Substitutions in an antibody Fv directed against an acylphosphatase-like protein

An arginine projects from a helix beside a set of strands rich in aromatic residues, marking the site studied here on an acylphosphatase-like domain-containing protein from Entelegynae spiders. All structures and binding outcomes were computed, and none was measured.

Target sequence: MRGREIIVWRTPRRSWETMESRALPVLVQVDFEVFGDLQGVSFVQHAKTLADRIGVRGWIKLTFYGTAIGQIQGEKEKVDEMALWLRHTGCPRSRIHYVDFQNWRVTDGFEYRKFSARV

Starting Fv: VH: QVQLQESGPGLVKPSETLSVTCTVSGGSVTDKVVWWGWIRQPPGKGLEWIGSIAYKGITKYNPSLKSRVTISVDTSKNQFSLKLSSVTAADTAVYYCARESRADTDPEGKDKLLAITHWGQGTLVTVSS VL: DIQMTQSPSTLSASVGDSVTITCRASQSVFSSLAWYQQKPGKAPKLLIYKASSLQSGVPSRFSGSGSGTEFTLTISSLQPDDFATYYCQQYFFRPWTFGQGTKLEIK

Predicted complex (target, then binder):
């Protein structure tokens, strides 16, 4: 895993200026809460499997309310893909009632090293 | 069918707490697939989302107001309420309660995000000495 | 926060005209965009959700289109009842944000 590739394009030398014409990767982060029937279907593990595969970082956990909360961060396209999964697809045998996304923002770098399932 | 009606004092002094209550009829404040929201509109200006509350008391607030806002539910009266603390003249606005739900033409809930399908009539709250 | 920008701010038209109002988001909101109509002294009323889906009871002369960052509301064959202020709103990311409004006035 090359978790420091962001550092390469963030060097203080003129790399930002010369990369302007070929659009720098936009890093974004968003918080989420998924409402639905998520118990007993390994929702958190499926989310982790997807995040690891597409390179999204952050965390997820189930709440007492039976919702799944967390944060996703990464390149905009990959975060959009994960958000689409949370919104429409979910894991097998889950039933998503609705999803809440909040605190969307552009970030300068990664806050998390990987995507973690929390307790 | 679902109806929302705001009530509360129309005048609040600076530094005090603004309070508005929304009475819901034709639906339940404990509906698991609905959020109950508050939106405000200063006179002659645009709309600002304040916050929303879902079943079991889960709340989401606009970060710009978060430190001053509390939204709560009274299930026995089928009401939800807004409190906004430490008000100034900038908080003078029409306050709307809102139902965030599936659209009538999307009964299966294929749009997993909830639009504002019903608005209360609005109540003007003026902050003045 | 996702900024929503409407244009024009004011639009003059006559009964029978067709008009188009645009709304731009500062980043993709996919298709989670709603349009509301508001008359003076009244609450907003939902017209369009999911960018292009008509809410129940809304006349078919209203239509919406777009996705991502650019959206339009079109009102064909304007009626007297259509002169109002129109707001777009994204409901994909909280905080939910509204455009500044477009006032549609009778010429």
């Amino acid at each position: 895993m090359r978790g420091r590739e962001i550092i390469v394009w963030r060097t203080p030398r003129r790399s930002w200026e010369t990369m302007e014409s070929r659009a720098l990767p936009v890093l974004v982060q968003v918080d989420f809460e998924v409402f639905g029937d998520l118990q007993g279907v390994s929702f958190v593990q499926h989310a982790k499997t997807l995040a690891d595969r597409i390179g999204v970082r952050g965390w997820i956990k189930l709440t007492f309310y039976g919702t799944a909360i967390g944060q996703i961060q990464g390149e905009k396209e990959k975060v959009d893909e994960m958000a689409l999964w949370l919104r429409h697809t979910g894991c097998p045998r889950s039933r998503i009632h609705y999803v809440d996304f909040q605190n969307w923002r552009v970030t300068d770098g990664f806050e998390y090293r990987k995507f973690s399932a929390r307790v | 069918q679902v109806q929302l009606q705001e009530s509360g004092p129309g005048l609040v002094k600076p530094s005090e707490t603004l309070s508005v209550t929304c009475t819901v009829s034709g639906g339940s404040v404990t509906d698991k697939v609905v959020w109950w929201g508050w939106i405000r509109q200063p006179p002659g200006k645009g709309l600002e989302w304040i916050g929303s509350i879902a079943y079991k008391g889960i709340t989401k607030y606009n970060p710009s107001l978060k430190s001053r806002v509390t939204i709560s539910v009274d299930t026995s009266k089928n009401q939800f309420s807004l409190k906004l603390s430490s008000v100034t003249a900038a908080d003078t606005a029409v306050y709307y309660c809102a139902r965030e739900s599936r659209a009538d033409t999307d009964p299966e809930g294929k749009d997993k995000l909830l639009a504002i399908t019903h608005w209360g009539q609005g109540t003007l709250v003026t902050v003045s000495s | 926060d996702i900024q929503m920008t409407q244009s024009p701010s004011t639009l003059s038209a006559s009964v029978g005209d067709s008009v188009t109002i645009t709304c731009r988001a500062s980043q993709s909101v996919f298709s989670s965009l709603a349009w509301y109509q508001q008359k003076p002294g009244k609450a907003p009323k939902l017209l369009i959700y999911k960018a292009s889906s008509l809410q129940s009871g809304v006349p078919s002369r209203f239509s919406g289109s777009g996705s991502g960052t650019e959206f339009t509301l079109t009102i064909s064959s304007l009626q007297p009842d259509d002169f109002a202020t129109y707001y777009c709103q994204q409901y994909f990311f909280r905080p939910w944000t509204f455009g500044q409004g477009t006032k549609l006035e009778i010429k």

Residues were numbered sequentially along each chain, not by an antibody scheme, and binder residues are marked heavy or light. In the starting model, the third complementarity-determining loops of both chains (CDR-H3 and CDR-L3) met at that arginine, target Arg87. Each candidate was made from the running best, initially the starting Fv.

The binder with heavy p.Lys112Ser + light p.Ser32Gly + light p.Arg94Tyr was predicted to bind far less avidly than the running best. Heavy Lys112 had hydrogen-bonded to the backbone of target Ile96, light Ser32 had grazed target Arg87, and light Arg94 had formed a salt bridge with target Asp100. Serine lacks lysine's reach and tyrosine lacks arginine's charge, but no reliable structure emerged to show which mattered.

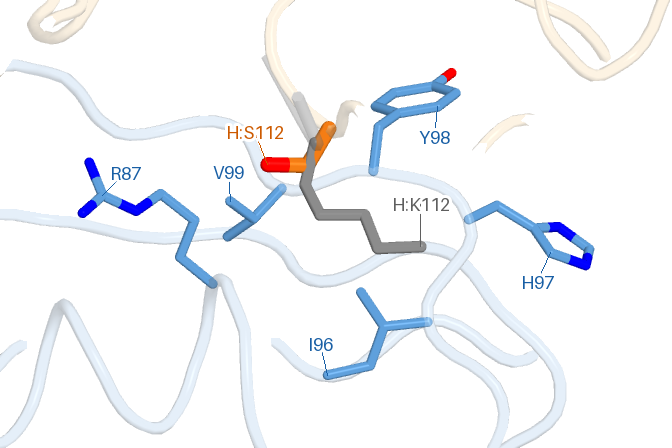
Heavy p.Lys112Ser laid onto the earlier design's pose near target Arg87 and Ile96, with the old side chain gray, the new one orange and target residues blue. Each close-up shows one of several predicted models, with close polar atoms joined by dashes; the text counts only contacts that most of the models share.

For heavy p.Ala54Asn + heavy p.Ile58Pro + light p.Ser28Arg, predicted affinity was lower than that of the running best. Heavy Ala54 and light Ser28 had made only marginal contact, whereas heavy Ile58, in CDR-H2, had rested against target Phe35 and Tyr65. Proline may have distorted that segment, although the candidate's placement was uncertain.

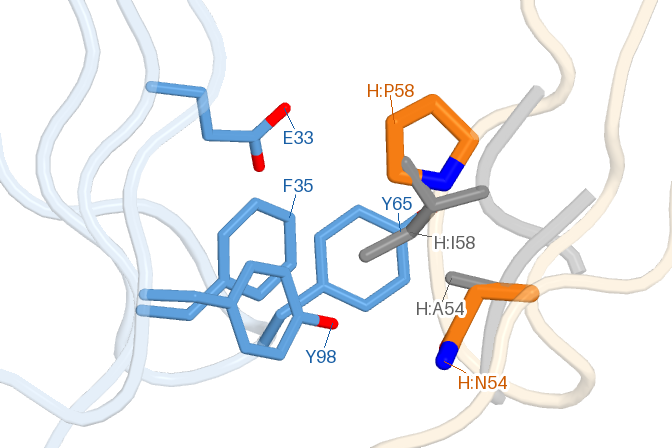
Heavy p.Ile58Pro and p.Ala54Asn with target Glu33, Phe35, Tyr65 and Tyr98.

Computed affinity for heavy p.Arg102Leu + heavy p.Lys112Thr + light p.Arg94Asn was classed as compromised. Heavy Arg102 had held no steady contact, so the lysine's hydrogen bond and the light-chain salt bridge were the more evident liabilities. No dependable model of the new contacts was obtained.

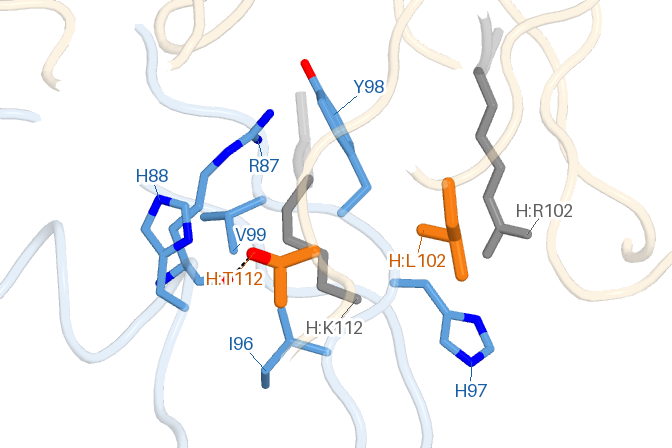
Heavy p.Lys112Thr and p.Arg102Leu with target Arg87, Ile96 and His97.

With heavy p.Val33Lys + heavy p.Leu113Pro, modelled affinity was greatly lowered relative to the running best. Heavy Val33, in CDR-H1, had touched target His97, and heavy Leu113, in CDR-H3, had lain against target Arg87 and Val99. A new charge or a constrained backbone could have spoiled this packing, but the complex could not be modelled reliably.

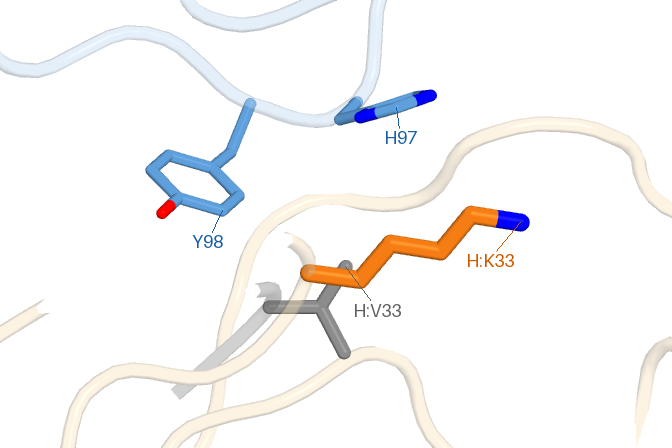
Heavy p.Val33Lys with target His97 and Tyr98.

The heavy p.Leu113Arg variant was dropped, being predicted to bind worse. Although its binding mode was unresolved, this lone substitution suggested that the space beside target Arg87 and Val99 suited a nonpolar side chain better than a second positive charge.

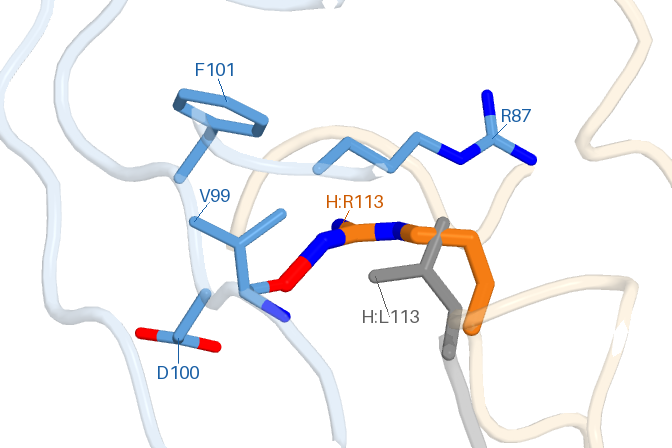
Heavy p.Leu113Arg with target Arg87, Val99, Asp100 and Phe101.

The heavy p.Trp35Phe + heavy p.Lys112Asn variant was expected to be better able to bind, and it became the running best. Heavy Phe35 kept the tryptophan's packing against target Phe35 and Tyr98 while giving up its hydrogen bond to the latter. Heavy Asn112 exchanged the lysine's hydrogen bond to target Ile96 for one to the backbone of target Arg87, lay along target Ile96, His97 and Tyr98, and paired backbone to backbone with target Val99. The shorter amide may have seated the loop more closely, though neither substitution was tested alone.

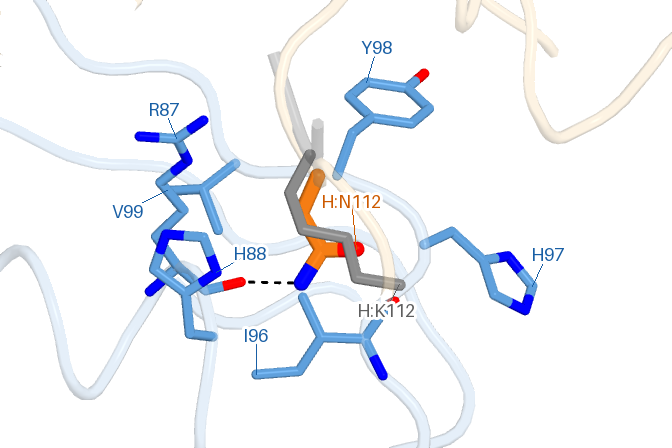
Heavy p.Lys112Asn with target Arg87 and Ile96 through Val99.

The binder with heavy p.Phe35Ala + heavy p.Ile58Leu + light p.Phe93Lys was predicted to bind far less avidly than the running best. Alongside the conservative leucine change, two rings were removed: heavy Phe35 from target Phe35 and Tyr98, and light Phe93 from target Val30, Phe101 and Trp104. Lost hydrophobic packing was a likely cause, but no trustworthy structure was available.

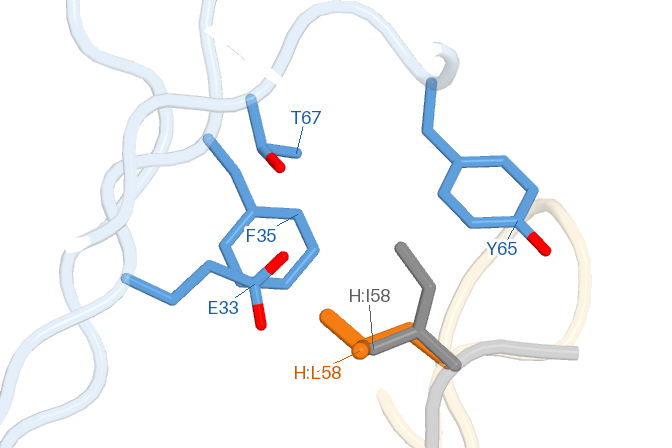
Heavy p.Ile58Leu laid onto the earlier design's pose near target Phe35 and Tyr65.

For heavy p.Ile58Val + light p.Phe92Ser, predicted affinity was lower. The valine retained target Tyr65 but no longer reached target Phe35, and the serine only brushed target Arg87 and Phe101, where the ring had packed. Light Phe30 gained contact with target Arg87, while heavy Asp111 lost its salt bridge to that residue. Both smaller side chains appeared to fill the interface less well.

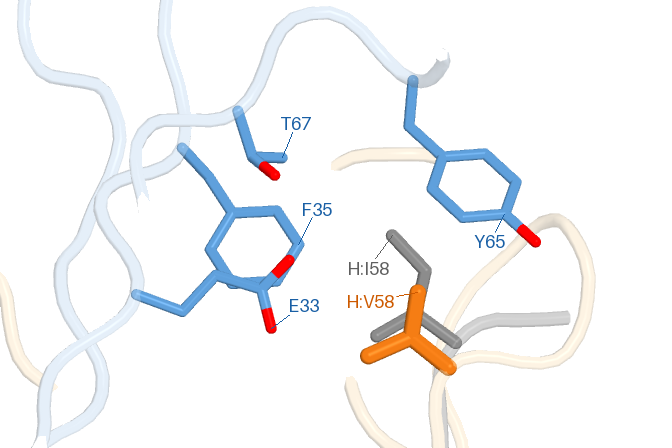
Heavy p.Ile58Val with target Glu33, Phe35, Tyr65 and Thr67.

Computed affinity for light p.Gln27Phe + light p.Phe92Tyr + light p.Arg94His was severely compromised. The original residues had contacted target Trp104, Arg87 and Asp100, respectively. Histidine, short and mostly neutral, would probably replace the arginine's salt bridge poorly, but the candidate could not be placed with confidence and the effects were not separable.

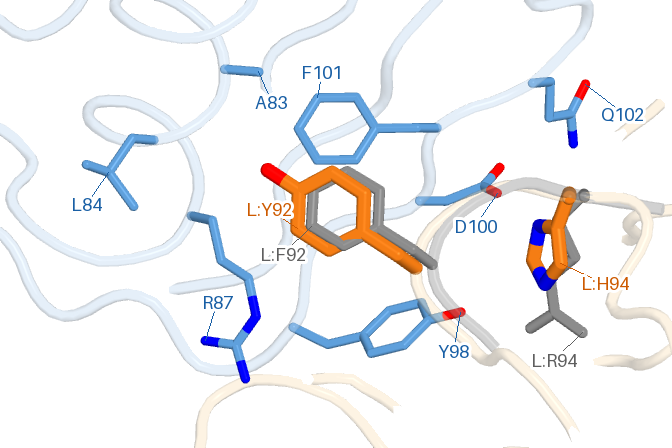
Light p.Arg94His and p.Phe92Tyr with target Arg87, Asp100, Phe101 and Gln102.

With light p.Phe30Trp + light p.Ser32Gly + light p.Arg94Lys, modelled affinity was neither clearly raised nor lowered, and the running best stood. The tryptophan covered target Asp80 and Leu84 as phenylalanine had, and the glycine gave up only a glancing contact. The lysine preserved the salt bridge to target Asp100 and the backbone hydrogen bond to target Phe101, suggesting that positive charge mattered more than arginine's particular shape.

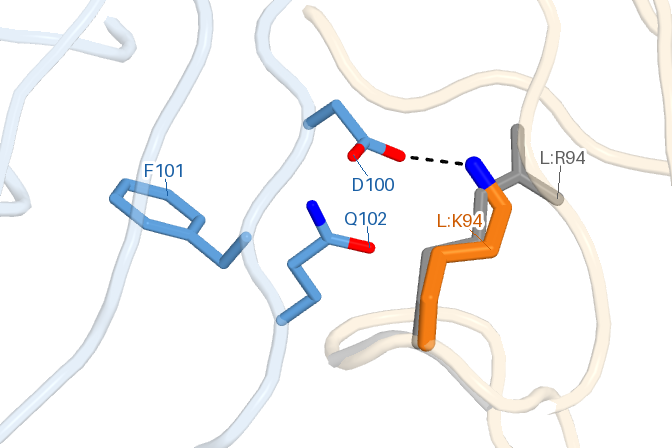
Light p.Arg94Lys with target Asp100, Phe101 and Gln102.

The heavy p.Asn112Phe + light p.Ser32Asp variant brought essentially no predicted gain or loss and was not retained. The phenylalanine packed against target Arg87, His88, Ile96 and His97 without the asparagine's hydrogen bonds. Light Asp32 formed a salt bridge with target Arg87, which lost both its bridge to heavy Asp111 and its contact with heavy Leu113. These exchanges seemed to cancel.

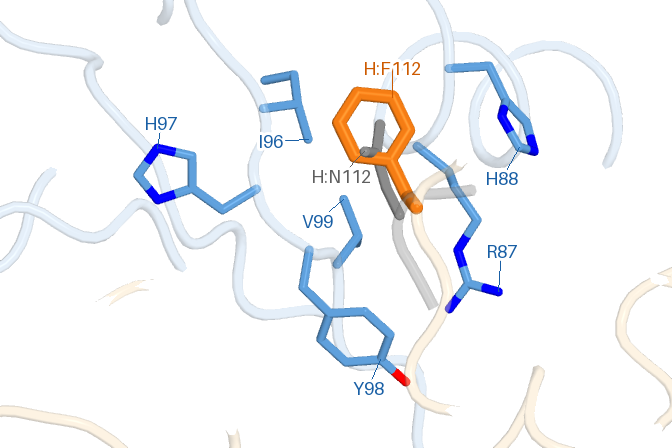
Heavy p.Asn112Phe with target Arg87, His88, Ile96 and His97.

The heavy p.Asp111Tyr + heavy p.Asn112Val + light p.Arg94Trp variant was expected to be much less able to bind. It removed the charged partners of target Arg87 and Asp100 together with the hydrogen-bonding amide of heavy Asn112. No credible complex resulted, and the decline could not be assigned to one substitution.

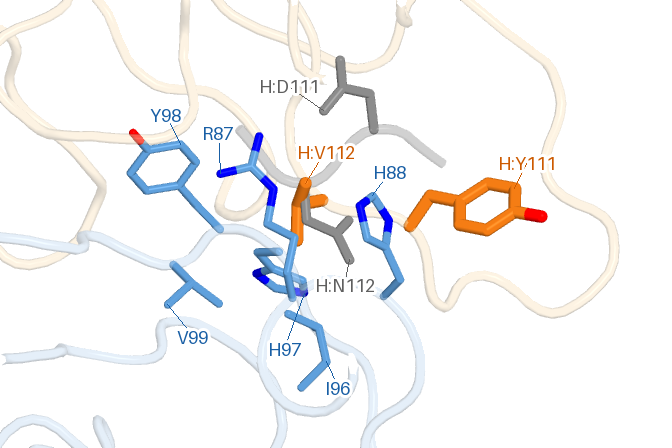
Heavy p.Asn112Val and p.Asp111Tyr with target Arg87, His88 and Ile96 through Val99.

The binder with heavy p.Tyr55Asp + heavy p.Lys110Trp + light p.Arg94Gly was predicted to bind far less avidly. Heavy Tyr55 had leaned on target Phe35, whereas heavy Lys110 had scarcely reached target His88. The new arrangement was uncertain, but a carboxylate beside a nonpolar ring and the loss of the bridge to target Asp100 were both plausible penalties.

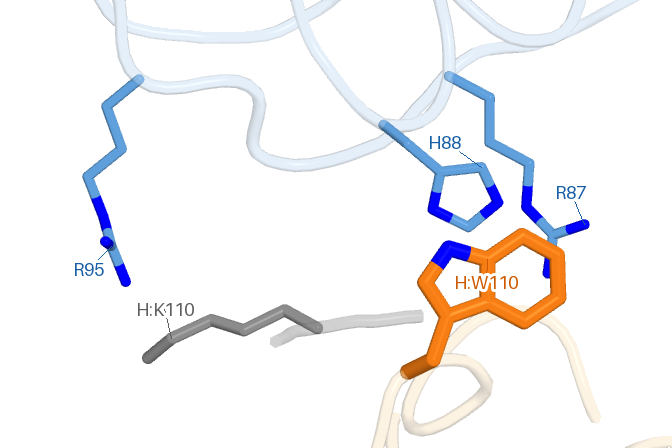
Heavy p.Lys110Trp laid onto the earlier design's pose near target Arg87, His88 and Arg95.

For light p.Phe93Tyr, predicted affinity was higher, and the substitution was carried forward. The tyrosine occupied the same patch of target Val30, Phe101 and Trp104, and neighbouring light Phe92 gained contact with target Ala83. A small adjustment of CDR-L3 may have helped, although the contacts revealed no specific role for the hydroxyl.

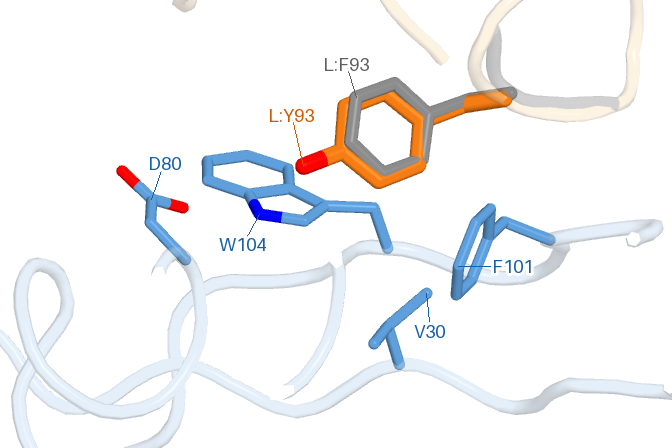
Light p.Phe93Tyr with target Val30, Asp80, Phe101 and Trp104.

Computed affinity for light p.Phe30Ile was compromised relative to the new running best. This CDR-L1 position lost its packing against target Asp80 and Leu84 and merely skimmed target Arg87, while light Phe92 lost target Ala83. Because tryptophan had preserved the packing, a broad aromatic face appeared to suit this helical surface better than a branched aliphatic group.

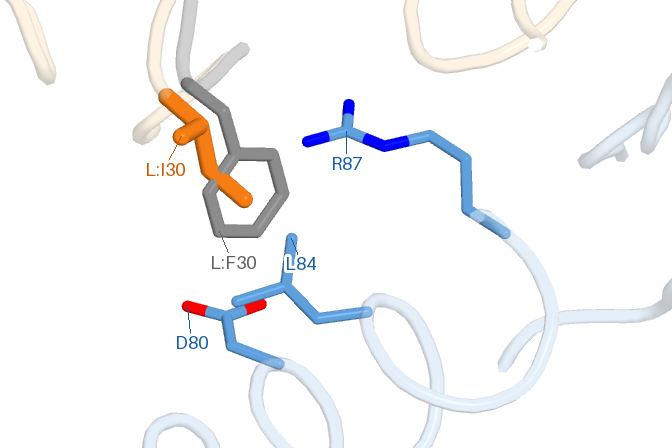
Light p.Phe30Ile with target Asp80, Leu84 and Arg87.

With heavy p.Ala54Pro + heavy p.Lys56Glu + heavy p.Asp111Tyr, modelled affinity was raised, and the candidate became the running best. The proline packed against target Phe35 and the tyrosine against target Arg87, where their predecessors had by then made only slight contact. The glutamate stayed on target Tyr65 despite the charge reversal. Heavy Lys32 gained a backbone hydrogen bond to target Tyr98, heavy Val33 moved from target His97 to Tyr98, and heavy Phe35 reached target Asp100, while heavy Ile58 left target Phe35 and Tyr65. Aromatic rings pair well with arginine, but the same tyrosine had appeared in a much weaker candidate, so the gain could be credited only to the combination.

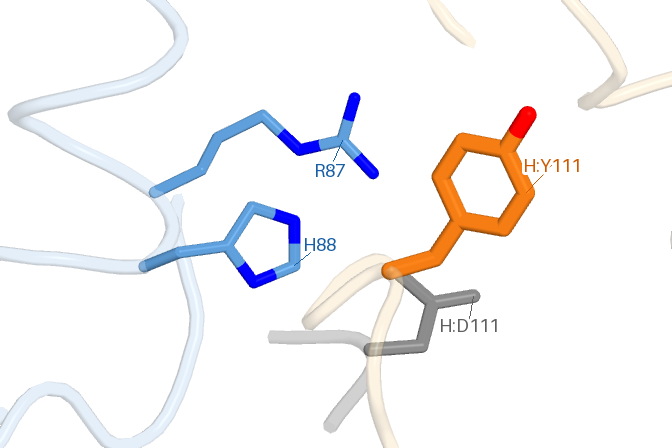
Heavy p.Asp111Tyr with target Arg87 and His88.

The overall best design carried heavy p.Trp35Phe + heavy p.Ala54Pro + heavy p.Lys56Glu + heavy p.Asp111Tyr + heavy p.Lys112Asn + light p.Phe93Tyr. It was predicted to bind far better than the starting Fv, with a confidently modelled interface.

Final Fv: VH: QVQLQESGPGLVKPSETLSVTCTVSGGSVTDKVVFWGWIRQPPGKGLEWIGSIPYEGITKYNPSLKSRVTISVDTSKNQFSLKLSSVTAADTAVYYCARESRADTDPEGKYNLLAITHWGQGTLVTVSS VL: DIQMTQSPSTLSASVGDSVTITCRASQSVFSSLAWYQQKPGKAPKLLIYKASSLQSGVPSRFSGSGSGTEFTLTISSLQPDDFATYYCQQYFYRPWTFGQGTKLEIK

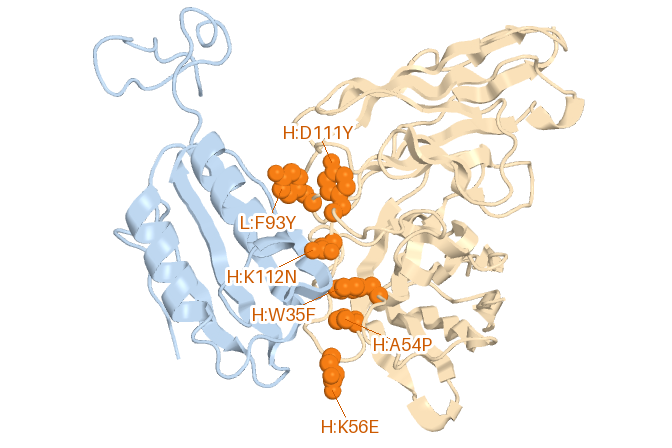
The whole final complex, with the target pale blue, the binder pale orange and side chains that differ from the start as orange spheres.

The predictions favored a binder that surrounded target Arg87 with aromatic and nonpolar side chains, here heavy Tyr111, heavy Leu113 and light Phe92. They also favored backbone pairing with the strand bearing target Val99 and Phe101, through heavy Asn112 and light Arg94, with arginine or lysine at light 94 to meet target Asp100. Rings suited the flanking surfaces: tyrosine at light 93 against target Val30, Phe101 and Trp104, phenylalanine or tryptophan at light 30 against the helix, and phenylalanine at heavy 35 against target Phe35 and Tyr98, supported by heavy Pro54.

The clearest changes to avoid, each predicted to weaken binding by itself, were arginine at heavy 113 and isoleucine at light 30. Loss of the positive charge at light 94 and removal of the rings at heavy 35, light 92 or light 93 were also disfavored, though only ever in combination with other substitutions.